Biochemist: How does a nanobody grip a site that mixes greasy aromatic side chains with charges of both signs and exposed backbone? The target is a eukaryotic peptidylprolyl isomerase.

Its sequence is: MGVAREVVQPGDGQNYPQPGDTITIHYDGYLYDESQFDSSRQRDAPFKAPIGVGKLIKGWDEAVPQMSVGEKAILTVTGDYGYGASGFPELIPPHATLVFDVELIAIN

The starting nanobody is: QLQLVESGGGLVQAGGSMRLSCAASRNIASYAVGWHRQAPGKQRELVAKIYDGVINYADSVKGRFTISRDNTKNTVYLQMNSLKVEDTAVYYCAAIEIPYIKDYWGQGTQVTVSS

Structure prediction before any mutation:
Amino acid sequence: MGVAREVVQPGDGQNYPQPGDTITIHYDGYLYDESQFDSSRQRDAPFKAPIGVGKLIKGWDEAVPQMSVGEKAILTVTGDYGYGASGFPELIPPHATLVFDVELIAIN
Amino acid sequence: QLQLVESGGGLVQAGGSMRLSCAASRNIASYAVGWHRQAPGKQRELVAKIYDGVINYADSVKGRFTISRDNTKNTVYLQMNSLKVEDTAVYYCAAIEIPYIKDYWGQGTQVTVSS
């Protein structure tokens, strides 16, 4: 399956990230059991990073370029598109499915 | 590029205390940070981690070790009390920022507990 994107709020339908663009995203991250492991919103600091270049987990590199600016979506990321067999002990279990509530705020 | 440098290791008698520091080359407030250790001939194991105010410890160190974070100094600490010979290991600091894939590791600091 890899990554599934469920659009909660459509974006502008015009401005989509290209590989190497810097995205600005707010997100909340959850394990499959709905426990929250991370939140950029609670930090009051949007996340910025290059997209589509192998620096982020594969689920984000694949799904976020399909989002347009202003879009809110739920990304369900299977373990092989997340942190895989390694996980990160006691934060992200091995093979964990991750759920992200994401909002694409800006590109560049 | 994040660099992590551990310090504070050395020789200590059983029952003693020691404080390890993990100095980061930049702000790590958004990182999950953990202390790991590896004794000779054994696999590396998690000792303690801190992320977004949530702290976890290995059972073998609960009540004796305390992890803390000072974001103004970009430093994470491991306070080790009531040390046992079994705590002898190289201690490593490690960090990850989700959703990035890359993790970062220090070079380690030796802790030797003598009876």

Structural biologist: Every structure and binding outcome here is computed rather than measured. Numbering runs sequentially along each chain, with no antibody scheme, and residues are the nanobody's unless I assign them to the target.

Biochemist: So if I introduce I96R+Y100S+I101K+K102D in CDR3, does binding go down?

Structural biologist: No, predicted binding goes up, making this our baseline. The starting design has no reliable placement. Now R96 lies against target F88, S100 hydrogen-bonds to target K55 and Y83, and D102 grazes target K55. K101 touches target G54 and L56 and pairs backbones with target K55. No single mutation can take the credit.

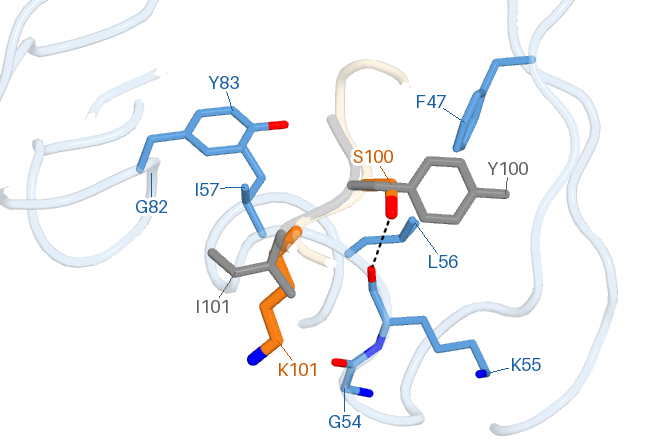
Y100S and I101K near target K55, L56 and Y83, with old side chains gray, new ones orange and target residues blue. Throughout, dashed lines are the polar contacts of just the one model drawn; some don't hold up in repeat predictions, and the text doesn't count them.

Biochemist: Does E97S improve complementarity with the target?

Structural biologist: No, modelled binding worsens. In CDR3, E97 rests on target F47, and with serine the placement becomes uncertain. Serine may be too short to reach that ring.

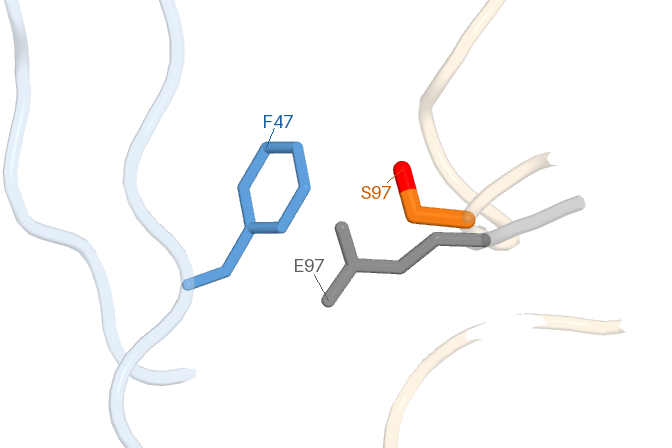
E97S beside target F47.

Biochemist: True or false: Y51F+N56D+E97V+S100R would favor binding.

Structural biologist: False; it is predicted to disfavor binding, and no clear arrangement emerges. Y51, in CDR2, loses the hydroxyl available to target D38, and S100 the one bonding to the target's K55 backbone. Either loss could matter, as could the changes beside target E90 and F47.

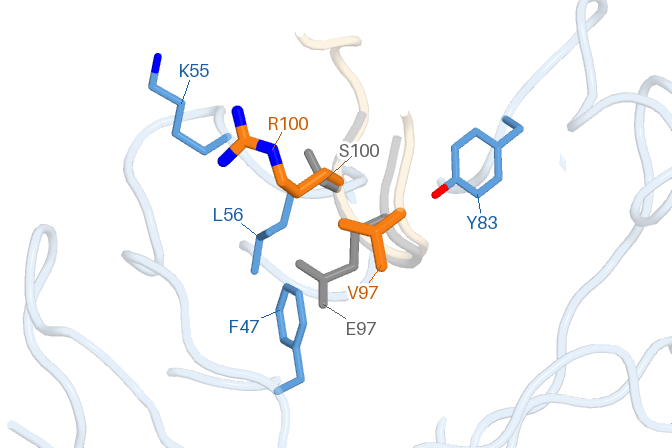
S100R and E97V with target F47, K55 and Y83.

Biochemist: Does the S30F variant retain less affinity than the baseline?

Structural biologist: Yes, it is expected to retain less. S30 in CDR1 sits against target R43, while the variant finds no convincing fit, perhaps because the ring is too bulky.

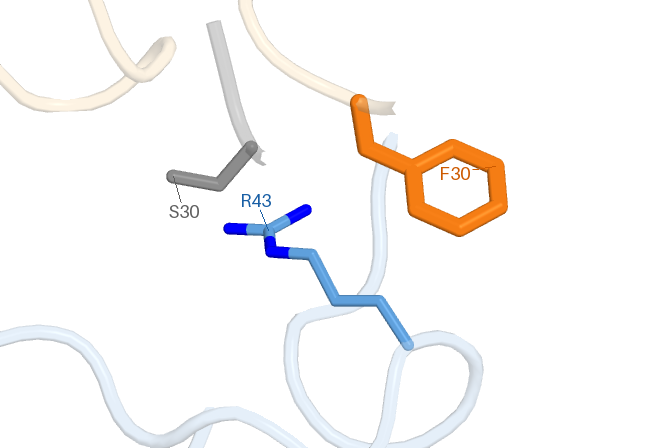
S30F beside target R43.

Biochemist: If I introduce N56Y+R96V+I98W+K101E, does binding go down?

Structural biologist: Yes, predicted binding drops sharply, leaving no dependable placement. I98 in CDR3 nestles among target F37, D38 and F88, where tryptophan may not fit, but the other mutations also alter contacting residues.

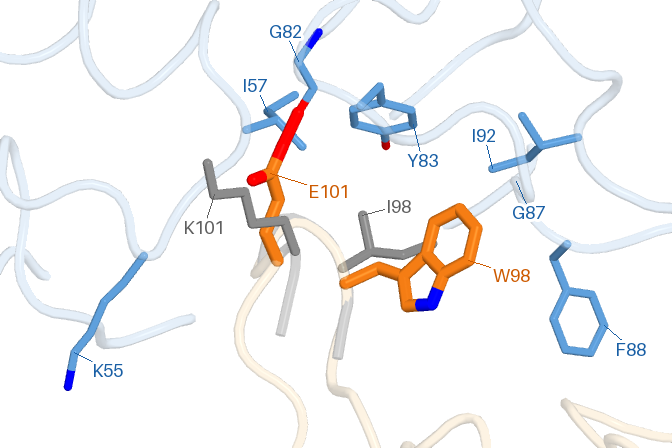
I98W and K101E with target K55, Y83 and F88.

Biochemist: Does Y51R in CDR2 improve complementarity?

Structural biologist: Yes, computed binding improves, and the baseline takes it. Arginine keeps the contact with target L91 and replaces a hydrogen bond to target D38 with a salt bridge. That apparently outweighs having R51 near target R43 and D52 near target D38, both like-charge pairs.

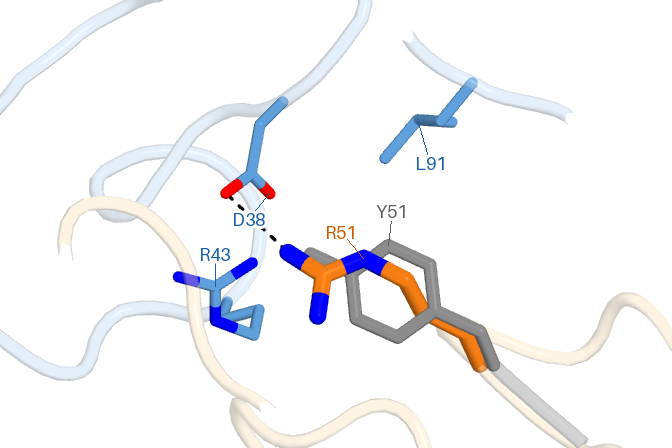
Y51R among target D38, R43 and L91.

Biochemist: True or false: S30D+N56R would favor binding.

Structural biologist: False; it strongly disfavors modelled binding. S30 touches target R43 and N56, in CDR2, touches target E90, so both new charges look complementary. Yet the variant has no trustworthy placement, and those contacts don't explain why.

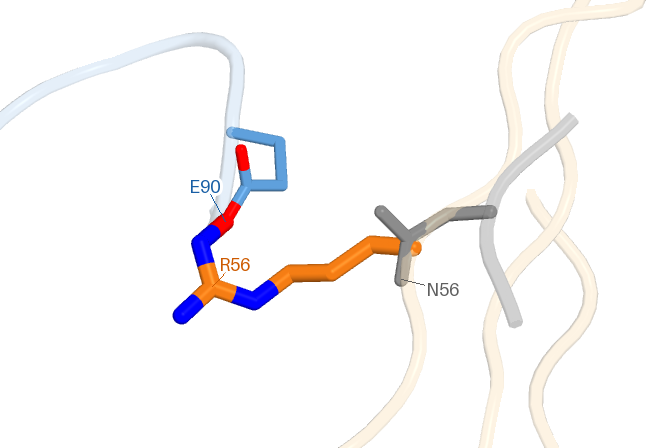
N56R beside target E90.

Biochemist: Does A29I+R51H retain less affinity?

Structural biologist: No, it is predicted to hold more, and both mutations stay. H51 hydrogen-bonds to target D38 and still touches target L91, possibly with less repulsion from target R43, which D52 now contacts. I29 in CDR1 only brushes target R43 and A45. K101 gains a bond to the target's G54 backbone, while S100 loses its bond to target K55. Neither mutation is isolated here.

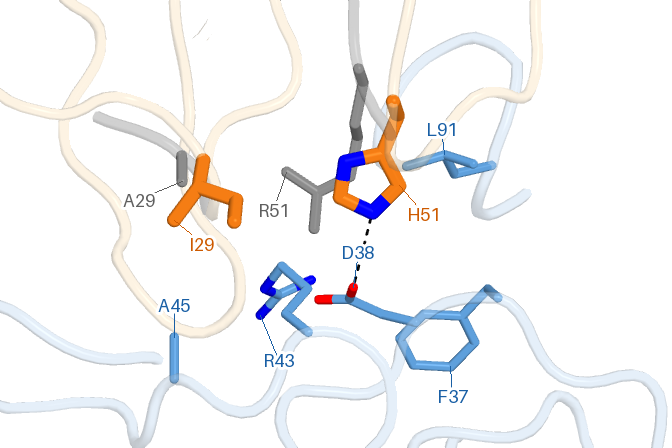
R51H and A29I with target D38, R43, A45 and L91.

Biochemist: If I introduce I98G+P99Y, does binding go down?

Structural biologist: Yes, computed binding falls steeply, with no settled arrangement. In the baseline's CDR3, I98 meets target F37, F88 and F100, and P99 meets target F47, I57 and W60. Glycine probably leaves a hollow, while tyrosine adds bulk and removes proline's backbone restraint.

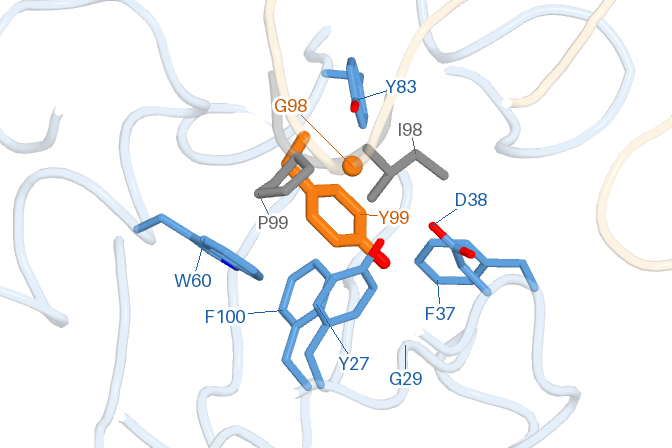
P99Y and I98G with target Y27, F37, W60 and F100.

Biochemist: Does G53D improve the fit?

Structural biologist: Yes, predicted binding improves, so it joins the baseline. Neither residue at this CDR2 position keeps contact with the target. S100 regains its bond to the target's K55 backbone, suggesting an indirect effect.

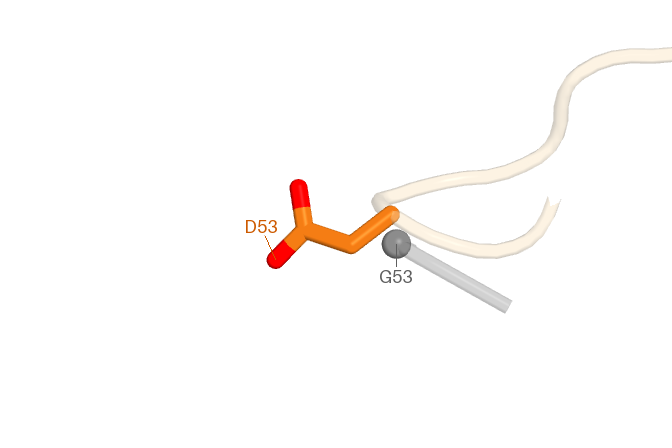
G53D, with no target residue close enough to draw.

Biochemist: True or false: I55T would favor binding.

Structural biologist: False; modelled binding is essentially unaffected, so I55 stays. Neither side chain engages the target from this part of CDR2, although K101 loses its bond to target G54.

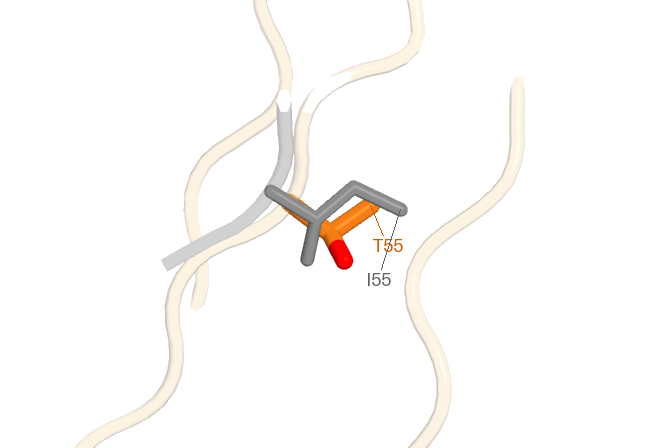
I55T, with no target residue in drawing range.

Biochemist: Does I98P retain less affinity?

Structural biologist: Yes, it is expected to retain less. Proline touches target D38 and L91 but gives up target Y27, F37 and F88, and its backbone bonds to target Y83 instead of Y27. P99 also loses its packing against target I57 and its bond to target Y83. Isoleucine seems to fill this aromatic pocket better.

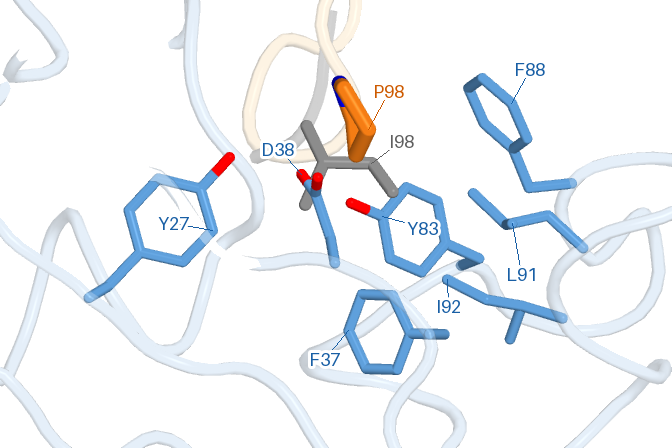
I98P among target Y27, F37, D38, Y83 and F88.

Biochemist: If I introduce K49S+P99L, does binding go down?

Structural biologist: Yes, predicted binding drops greatly. In CDR2, serine loses lysine's hydrogen bond to the target's P89 backbone. L99 keeps proline's hydrophobic neighbors and adds target Y27 and F100, but neither it nor S100 bonds to target Y83. Extra packing may not repay the lost bonds.

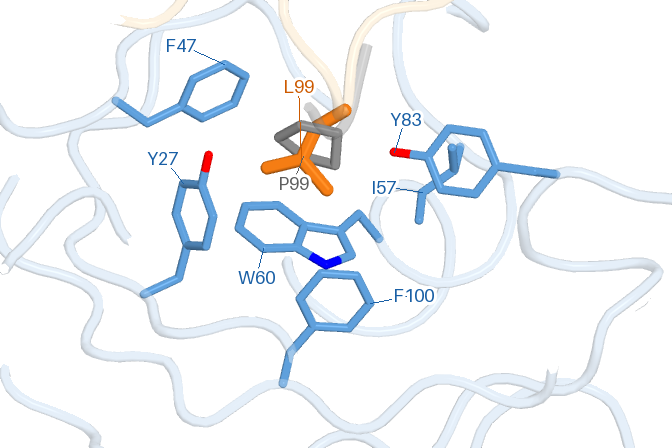
P99L among target F47, I57, W60 and Y83.

Biochemist: Does V54T improve complementarity?

Structural biologist: No, computed binding is about unchanged, and the baseline stands. Neither residue makes lasting target contact from CDR2, though I98 slips away from packing against target Y27.

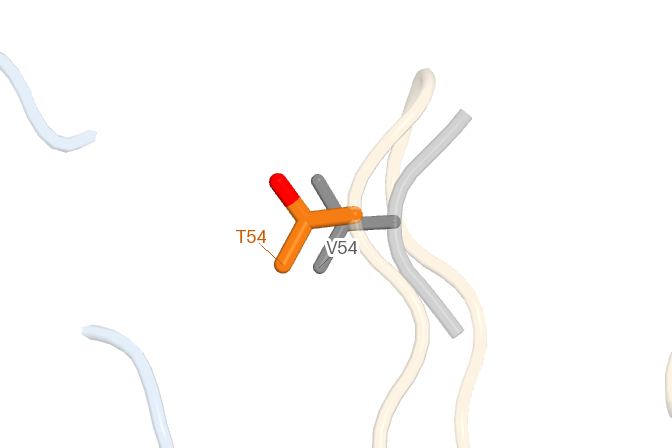
V54T, with no target residue near enough to show.

Biochemist: True or false: E97Q+D102S would favor binding.

Structural biologist: False; predicted binding is much weaker. Q97 still rests on target F47, but the baseline's D102 now forms a salt bridge with target K55, which serine merely grazes. S100 also loses its bond there. The missing charge pair is a plausible cause, though E97Q may contribute.

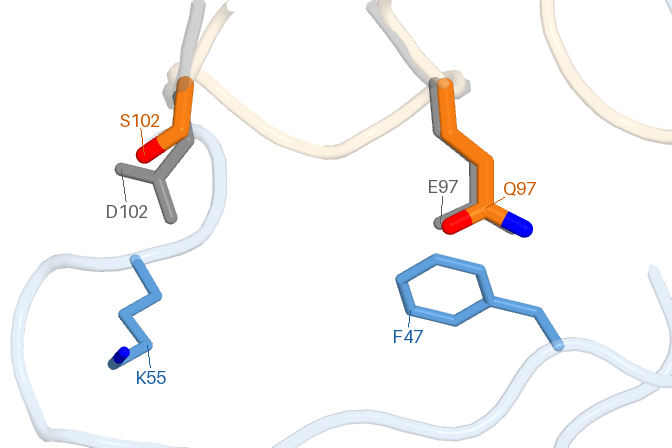
E97Q and D102S with target F47 and K55.

Biochemist: Does D102K+Y104F in CDR3 retain less affinity?

Structural biologist: Yes, far less in the prediction. Lysine removes the salt bridge and may repel target K55, while position 104 has no persistent contact either way. I98 also lets go of target Y27, and P99 stops packing against target I57, suggesting the loop shifts.

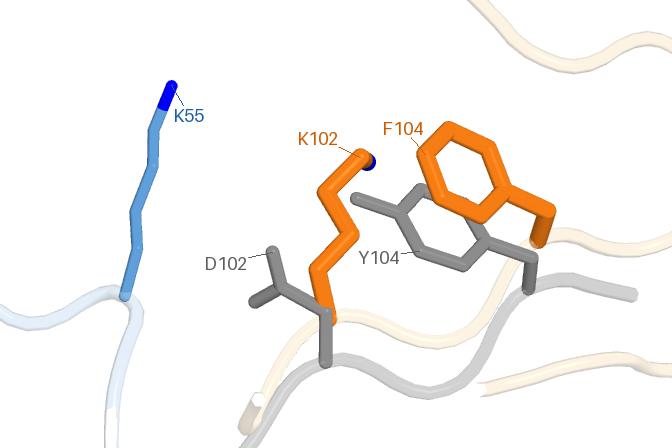
D102K and Y104F with target K55.

Biochemist: If I introduce R96Y, does binding go down?

Structural biologist: Yes, modelled binding drops. Both residues lie against target F88. I98 loses its packing against target Y27, but that happens harmlessly with V54T, so the contacts leave this unexplained.

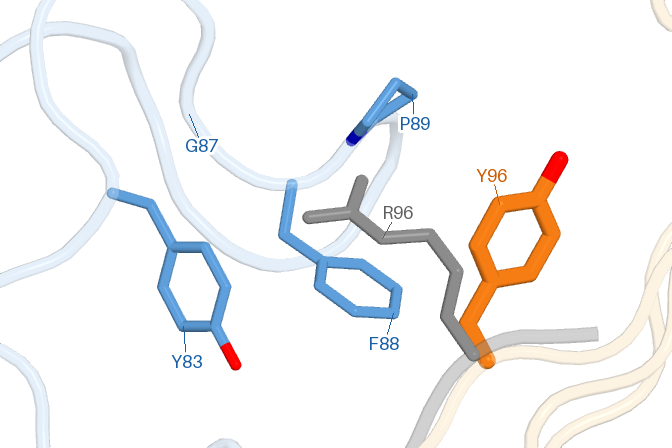
R96Y near target Y83, F88 and P89.

Biochemist: Does R96E improve complementarity?

Structural biologist: No, predicted binding is about the same, so R96 stays. Glutamate also leans on target F88. Given tyrosine's result, a flexible side chain may matter more here than the sign of its charge.

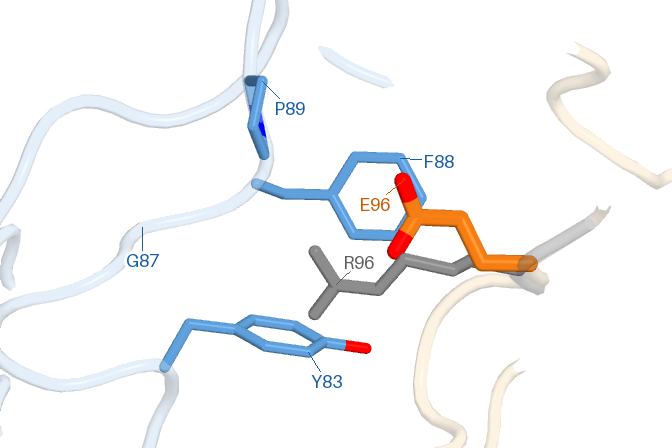
R96E near target Y83, F88 and P89.

Biochemist: Which design comes out best overall?

Structural biologist: The one carrying A29I+Y51H+G53D+I96R+Y100S+I101K+K102D. It is predicted to bind far better than the start, with moderate confidence in its interface.

Its sequence is: QLQLVESGGGLVQAGGSMRLSCAASRNIISYAVGWHRQAPGKQRELVAKIHDDVINYADSVKGRFTISRDNTKNTVYLQMNSLKVEDTAVYYCAAREIPSKDDYWGQGTQVTVSS

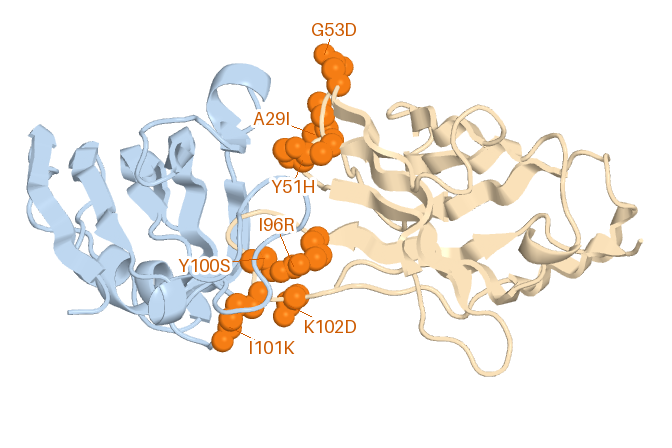
The final complex, with the target pale blue, the nanobody pale orange and side chains that differ from the start as orange spheres.

Biochemist: What does this target want from a binder?

Structural biologist: The predictions favor a CDR3 that seats I98 and P99 among the target's aromatic residues, with hydrogen bonds from positions 98 to 101 to target Y27, Y83 and the backbone around target K55. Alongside, they favor a long, flexible residue at 96, glutamate over serine at 97, and apparently serine at 100 and an acid at 102. Support comes from a small residue at 30, K49 reaching the target's P89 backbone, and a polar partner for target D38 at 51.

They disfavor phenylalanine at 30, tyrosine at 96, proline at 98, and the combinations that replace N56, P99 or D102. Simply placing opposite charges beside target R43 and E90 is no guarantee of better predicted binding.